# Substitutions in a nanobody designed against TsaB

The starting design was a nanobody (VHH) for which no convincing placement on the target could be modelled. That target was TsaB, the dimerization subunit of the tRNA threonylcarbamoyltransferase complex. All structures and binding effects described here are model predictions, and experiments might show otherwise.

Target sequence: MSILAIDTVGIGSSIAIVDYDGNCFVERNSASNSHAESFFKTLNTLFNKYNYNYDKIDHLAVVVGPGSFTGIRVGISAAQGINLATNKPLYGVSALEVQAYAISLLCANSKKNIRAIIKNAQGFYTQLFDFNLLPLSGPTAACDPGHATSSTHMDCNLNASHAGLLVHYRLKNKQKLNEVEALYLNEPQYMKLL

Starting nanobody: QVQLQESGGGLVQPGGSLRLSCAASGSTSSIASMGWYRQVPGKERELVATIDIFGEPPFADSARGRFTISRGNAKNTVYLQMNNLKPEDTAVYYCWSTRLYTPPKETWGQGTQVTVSS

The predicted pose of the binder on its target:
Amino acid sequence: MSILAIDTVGIGSSIAIVDYDGNCFVERNSASNSHAESFFKTLNTLFNKYNYNYDKIDHLAVVVGPGSFTGIRVGISAAQGINLATNKPLYGVSALEVQAYAISLLCANSKKNIRAIIKNAQGFYTQLFDFNLLPLSGPTAACDPGHATSSTHMDCNLNASHAGLLVHYRLKNKQKLNEVEALYLNEPQYMKLL
Amino acid sequence: QVQLQESGGGLVQPGGSLRLSCAASGSTSSIASMGWYRQVPGKERELVATIDIFGEPPFADSARGRFTISRGNAKNTVYLQMNNLKPEDTAVYYCWSTRLYTPPKETWGQGTQVTVSS
Repeated sequence: MSILAIDTVGIGSSIAIVDYDGNCFVERNSASNSHAESFFKTLNTLFNKYNYNYDKIDHLAVVVGPGSFTGIRVGISAAQGINLATNKPLYGVSALEVQAYAISLLCANSKKNIRAIIKNAQGFYTQLFDFNLLPLSGPTAACDPGHATSSTHMDCNLNASHAGLLVHYRLKNKQKLNEVEALYLNEPQYMKLL
Repeated sequence: QVQLQESGGGLVQPGGSLRLSCAASGSTSSIASMGWYRQVPGKERELVATIDIFGEPPFADSARGRFTISRGNAKNTVYLQMNNLKPEDTAVYYCWSTRLYTPPKETWGQGTQVTVSS
């Protein structure tokens, strides 16, 4: 059970492979653009560096947002293209649930809720989870990130491996995996019609 | 079945330094994070620092930049460098680790006493 994970929604992008044992192999794209050519160059580098190919990949994962509009589209389009070409199952994860999962790995279980907070240009994206990663709220955009008096938040340096690890975790525990659906928050009015 | 062994605690004067180390043994390939908590008697444990399997960049819930966590070459050892120690840093320091699978299995060390005394 190896997972190819794609995260193009933040500043900088990355691609990761998570193997059966949870080992992570990550390649970051340091280029400032997020287009398909740069993505596939990064993927080829990752495959060559760690001797991988699509036959060794069992599942696909993509971060669907919230994040930059262009980043969301590049990531989802690339993942869907690979899904069509390889027939490998493709799952979507939100950047907020990926952050909540990463926080759960970095902190002792305190039985406190976890608040995911992602800064954007207009404020924050946020979502509340319990300590078992069950969403207690929907994803929202807010001017105030929320206070952590009853919940835990930690800044994390996230990359595609965290998305892959979350999917790996859900597969191992037979938890629900979501289909790909773009998550746009704080979008321009015309974007809400899409 | 991860076991954690701490060392490096002790008595130190204010302004001094200590380096705590924690070695993990057993089923270490599934470790997701390692780190340090501290506890003053009568209070809850508080996070001091953690580092994930990538080692980058480590989080320290800072003694305002005085503490640094690092991982050894073998990935099974973490260090807490504590500089400019103050009396309020006096506590039992616990090594801690978590694993990838559900529920995240936490493992705690037995703790090492750090005492900062003028």

Residues are numbered sequentially along each chain, not by an antibody scheme. Every substitution was made in the nanobody, and each variant was built on and compared with the incumbent, the best design up to that point.

## T98N + Y101D + P104A

With T98N + Y101D + P104A, all in CDR3, predicted binding was stronger, and the variant became the incumbent. The nanobody now adopted a defined pose. N98 hydrogen-bonded to the backbone of target helix residues S104 and L105 and rested against L105. D101 formed a backbone hydrogen bond with target N173, while A104 only grazed target N109, F131 and N132. An asparagine amide is well suited to pairing with exposed backbone, but the individual contributions could not be separated.

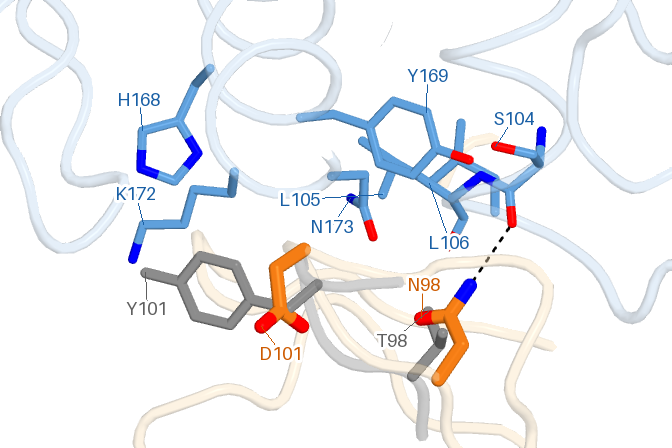
Y101D and T98N with target S104, L105, K172 and N173, showing old side chains in gray, new ones in orange and target residues in blue. Dashes in these pictures mark polar contacts in a single prediction; the text follows the consensus of the predictions, so the two can differ.

## E106R

E106R in CDR3 was expected to reduce affinity sharply and was discarded. E106 had lain against target A108 and hydrogen-bonded to the backbone of N109 and S110 in the same loop. With arginine, no reliable pose remained. A carboxylate can accept hydrogen bonds from backbone NH groups, and the longer, positively charged arginine was probably a poor match for this loop.

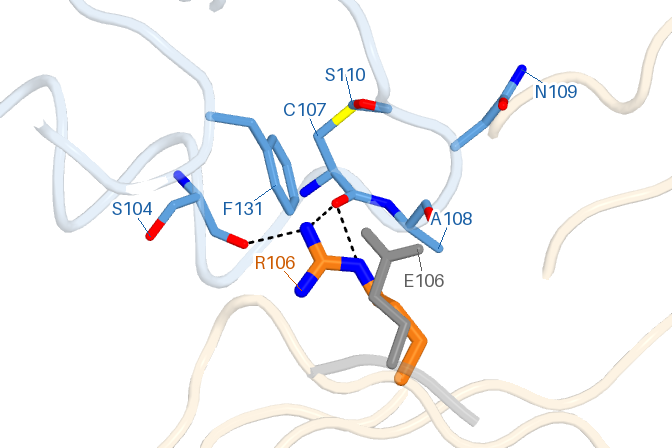
E106R beside target A108, N109 and S110.

## L100V

The CDR3 substitution L100V ranked higher and was carried forward. L100 had touched target G22 and L165. Valine gave up G22, kept L165 and added a backbone hydrogen bond with target Y101. The shorter side chain may have let the CDR3 main chain settle more favorably against the target.

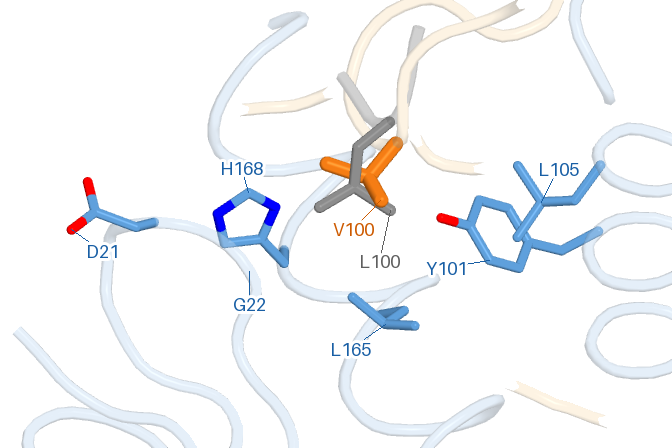
L100V with target G22, Y101 and L165.

## F54Y + E106S

F54Y + E106S left predicted binding essentially unchanged, so the incumbent stayed. In CDR2, F54 had contacted target C24, L105 and L165, whereas tyrosine lay against the strand residues N23 and C24. In CDR3, S106 preserved glutamate's contact with target A108 and its hydrogen bond to the N109 backbone, and also leaned on N109. Nanobody N98 gained a hydrogen bond to the backbone of target C107. A small hydroxyl thus appeared able to stand in for the carboxylate, although opposing effects may have cancelled.

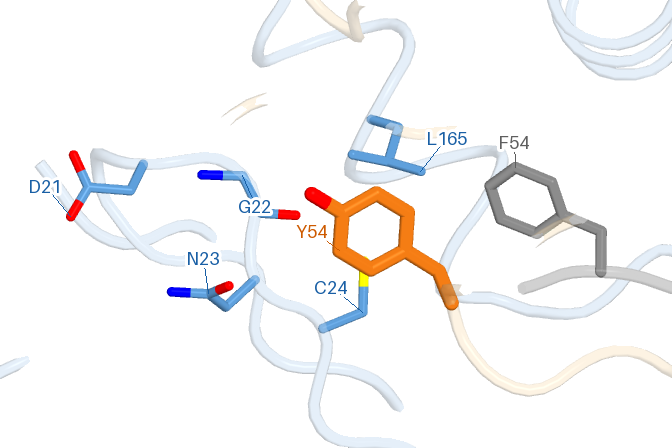
F54Y near target N23, C24 and L165, with the old binder superimposed on the new pose.

## P58N

P58N in CDR2 was expected to enhance affinity and gave a new incumbent. Proline had made no consistent contact, and asparagine only brushed target L106, C107 and M154. Elsewhere, nanobody S29, P103 and E106 gained contacts with target D21, Y101 and N109, respectively, while F54 lost target L165 and W96 lost target L106. The slight contacts of N58 hardly explained the gain; removing proline's backbone constraint may have allowed the interface to adjust.

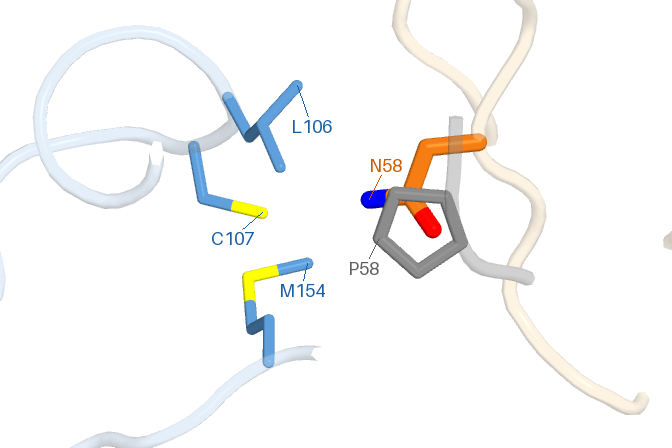
P58N with target L106, C107 and M154.

## V100L

V100L, which restored the original CDR3 residue, ranked lower and was dropped. Leucine retained the backbone hydrogen bond with target Y101 but lost valine's contact with L165. Nanobody S29 and A32 also came away from target D21 and L105. Valine had now outranked leucine in two backgrounds, which pointed to side-chain fit, rather than that hydrogen bond alone, as its advantage.

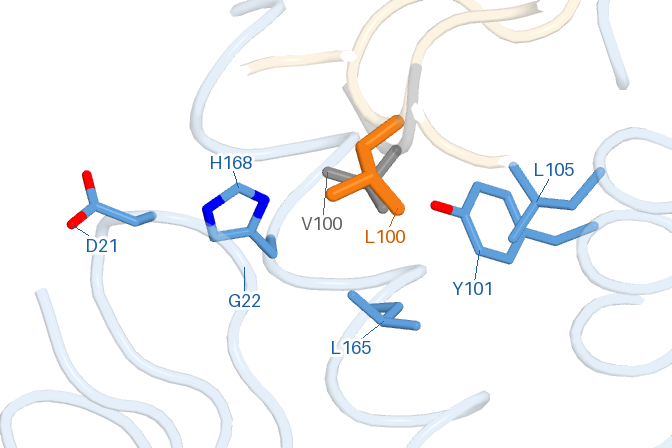
V100L with target Y101, L105 and L165.

## D101Y

Predicted binding with D101Y, another CDR3 reversion, was weaker, and aspartate was retained. D101 had rested against target K172 and made a backbone hydrogen bond with N173. Tyrosine kept these, hydrogen-bonded to the backbone of target Y20 and G22, and touched D21 and H168, while nanobody F54 lost target S161. The broader footprint did not pay, possibly because it removed a negative charge beside the target's lysine.

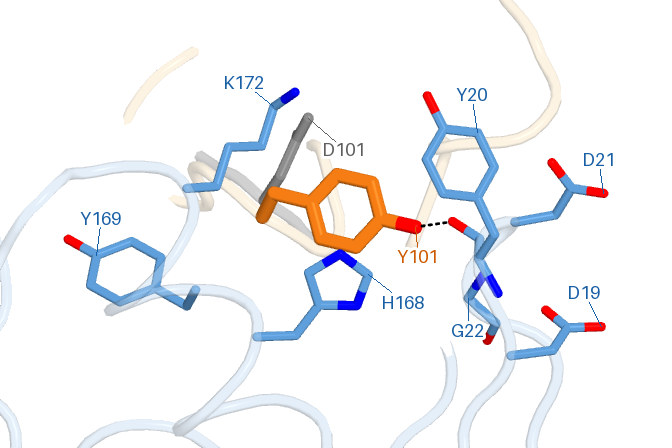
D101Y with target Y20, D21, G22, H168 and K172.

## N98L

N98L in CDR3 ranked far lower and was not kept. Asparagine had hydrogen-bonded to the backbone of target S104 and L105, and the leucine variant could not be placed with confidence. Leucine is similar in size but has no polar side-chain atoms, so the amide's hydrogen bonding was probably central to the pose.

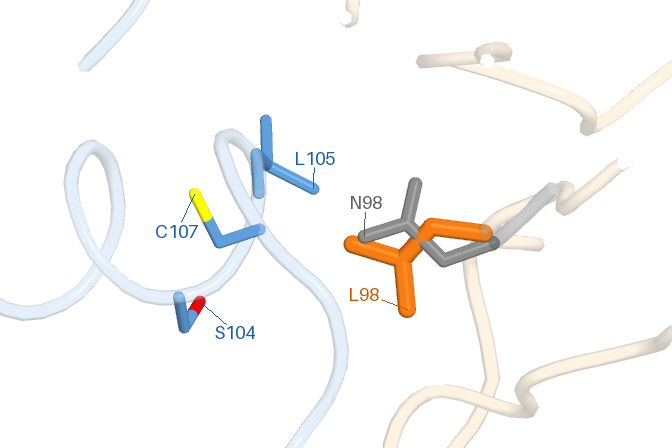
N98L near target S104, L105 and C107, with the variant overlaid on the earlier design's pose.

## D101N

The CDR3 substitution D101N was expected to reduce affinity, leaving the incumbent in place. Asparagine preserved the contact with target K172 and the backbone hydrogen bond with N173, and added a hydrogen bond to H168. Because it nearly matches aspartate in shape, this result and D101Y together suggested that the negative charge mattered, although no salt bridge was identified.

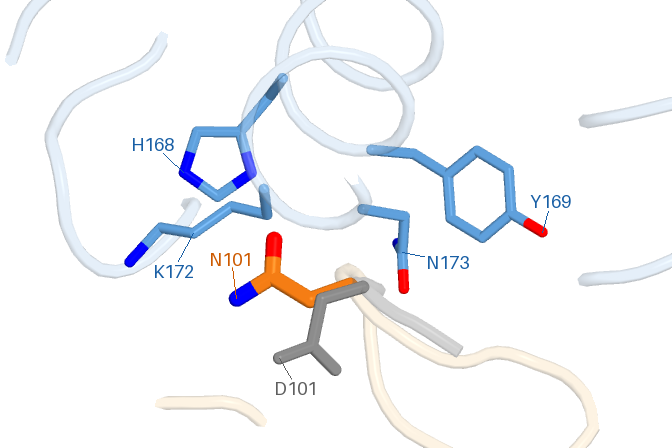
D101N with target H168, K172 and N173.

## T50F

For T50F in CDR2, predicted binding was much weaker, and threonine stayed. T50 had hydrogen-bonded to the backbone of target L106, whereas phenylalanine merely pressed against that residue. The ring likely covered a polar backbone group without satisfying it, and its bulk may have added to the cost.

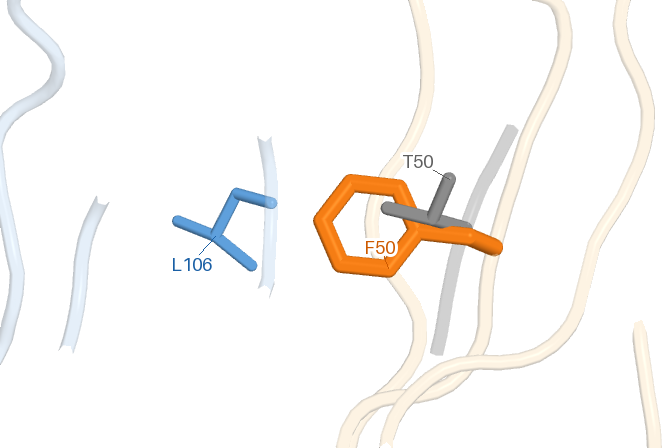
T50F against target L106.

## S29N + S33K

The CDR1 pair S29N + S33K ranked far lower and was set aside. S29 had touched target D21, and S33 had hydrogen-bonded to the backbone of target L105. The variant had no dependable pose. A long, charged lysine could plausibly crowd the site beside L105, but neither substitution was tested alone.

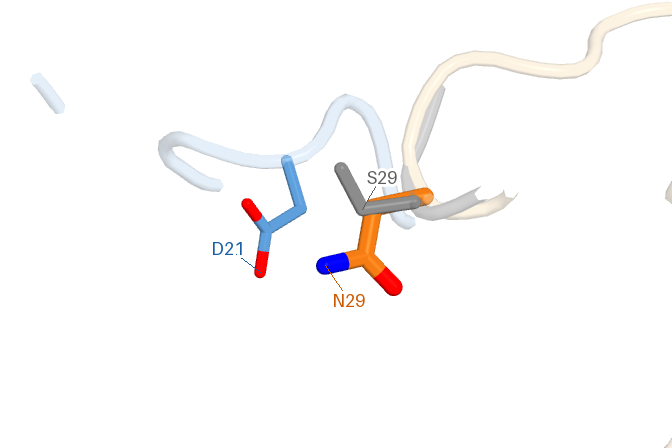
S29N near target D21, with the variant superimposed on the earlier design's pose.

## A32G + F54A

A32G + F54A was expected to enhance affinity, and this variant replaced the incumbent. In CDR1, A32 had rested on target L105, which glycine scarcely reached. In CDR2, F54 had contacted target C24, S161 and H162, and alanine kept only C24. Nanobody T50 and D52 now packed against target L106, and D52 hydrogen-bonded to H162. Contacts of nanobody S29, V100 and E106 with target D21, L165 and N109, respectively, were lost. Removing bulk may have let CDR2 seat more closely, though the gain could not be assigned to either substitution.

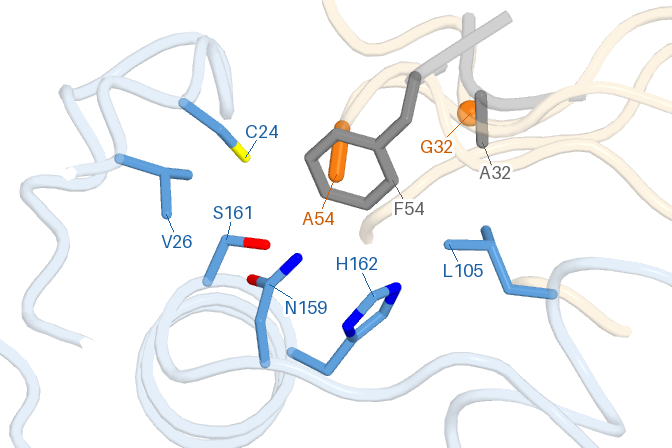
F54A and A32G with target C24, L105, S161 and H162.

## N58Q + V100A

With N58Q + V100A, predicted binding was weaker, and neither substitution was adopted. In CDR2, N58 by now lay against target L106 and M154, as did glutamine. In CDR3, alanine kept valine's backbone hydrogen bond with target Y101. The one contact lost was between nanobody P103 and target L105, which did little to show which substitution was responsible.

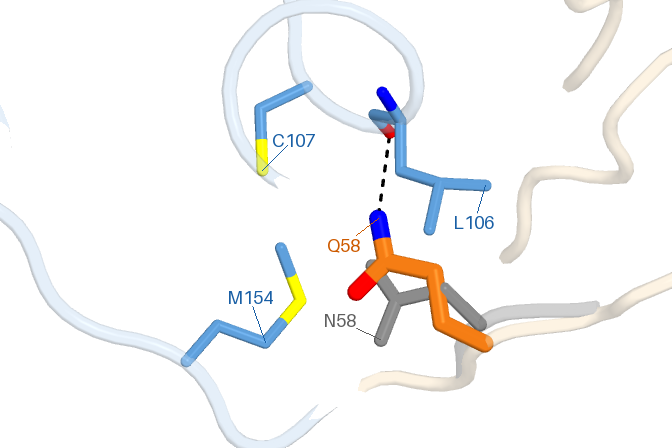
N58Q with target L106, C107 and M154.

## S30G + S33A + V100A

S30G + S33A + V100A ranked about level with the incumbent, which was retained. In CDR1, glycine lost the marginal contact of S30 with target D21, and A33 packed against target L105 where serine had hydrogen-bonded to its backbone. A100 again kept the backbone hydrogen bond with target Y101. Alanine therefore seemed tolerable at 33 and 100 in this combination, hinting, without proof, that N58Q had caused the preceding decline.

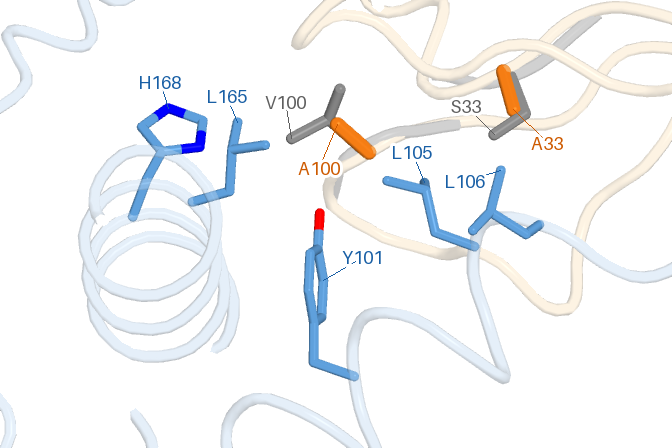
V100A and S33A with target Y101, L105 and L165.

## K105A

K105A in CDR3 made no appreciable difference to predicted binding and was not carried forward. Neither lysine nor alanine contacted the target consistently, as expected for a position outside the interface.

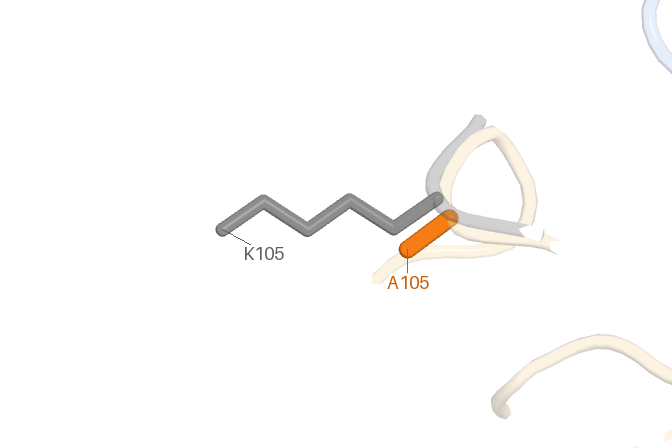
K105A, with no target residue near enough to be drawn.

## D52Y

D52Y in CDR2 ranked lower, and the incumbent stood. Aspartate had lain against target L105 and L106 and hydrogen-bonded to H162. Tyrosine kept L105, touched C24 and L165, and hydrogen-bonded to the G22 backbone instead. Nanobody K75 gained a hydrogen bond to target N23, and E106 regained contact with N109. However, nanobody I53 lost target G22 and L165, and E56 lost H162. The ring appeared to displace I53 while sacrificing the polar link to H162.

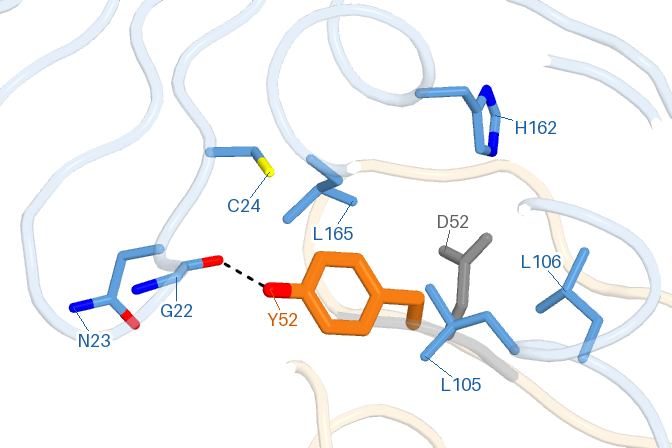
D52Y with target G22, C24, L105, H162 and L165.

## The final design

The best design overall was the A32G + F54A variant, carrying A32G + F54A + P58N + T98N + L100V + Y101D + P104A relative to the start. It ranked far higher than the starting nanobody and had a confidently modelled interface.

Final nanobody: QVQLQESGGGLVQPGGSLRLSCAASGSTSSIGSMGWYRQVPGKERELVATIDIAGEPNFADSARGRFTISRGNAKNTVYLQMNNLKPEDTAVYYCWSNRVDTPAKETWGQGTQVTVSS

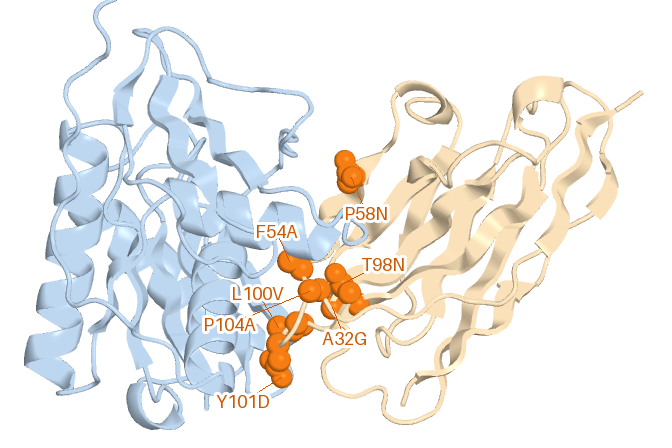
The final complex, with the target in pale blue, the nanobody in pale orange and side chains that differ from the start as orange spheres.

## What the predictions favored

The modelled interface centered on target S104 to N109, where a helix runs into a loop. The predictions favored compact polar side chains that bond to this backbone, above all nanobody N98 and T50, supported by S33 and E106. Framework Y37 hydrogen-bonded to the backbone of target A108. Nonpolar packing came from nanobody W96 and W108 around A108, P103 against target Y101, L105 and Y169, and I53 against target G22 and L165, although none of these was varied.

Aspartate was preferred at nanobody 101, beside target H168 and K172, and at 52, beside H162. Valine outranked leucine at 100, asparagine outranked proline at 58, and small residues at 32 and 54 were favored as a pair. In combinations, alanine was tolerated at 33 and 100 and serine at 106, while position 105 appeared indifferent.

The predictions disfavored hydrophobic replacements at 50 and 98, arginine at 106, the S29N + S33K pair, loss of the charge at 101, and tyrosine at 52 or 101, even where the larger side chain reached more of the target.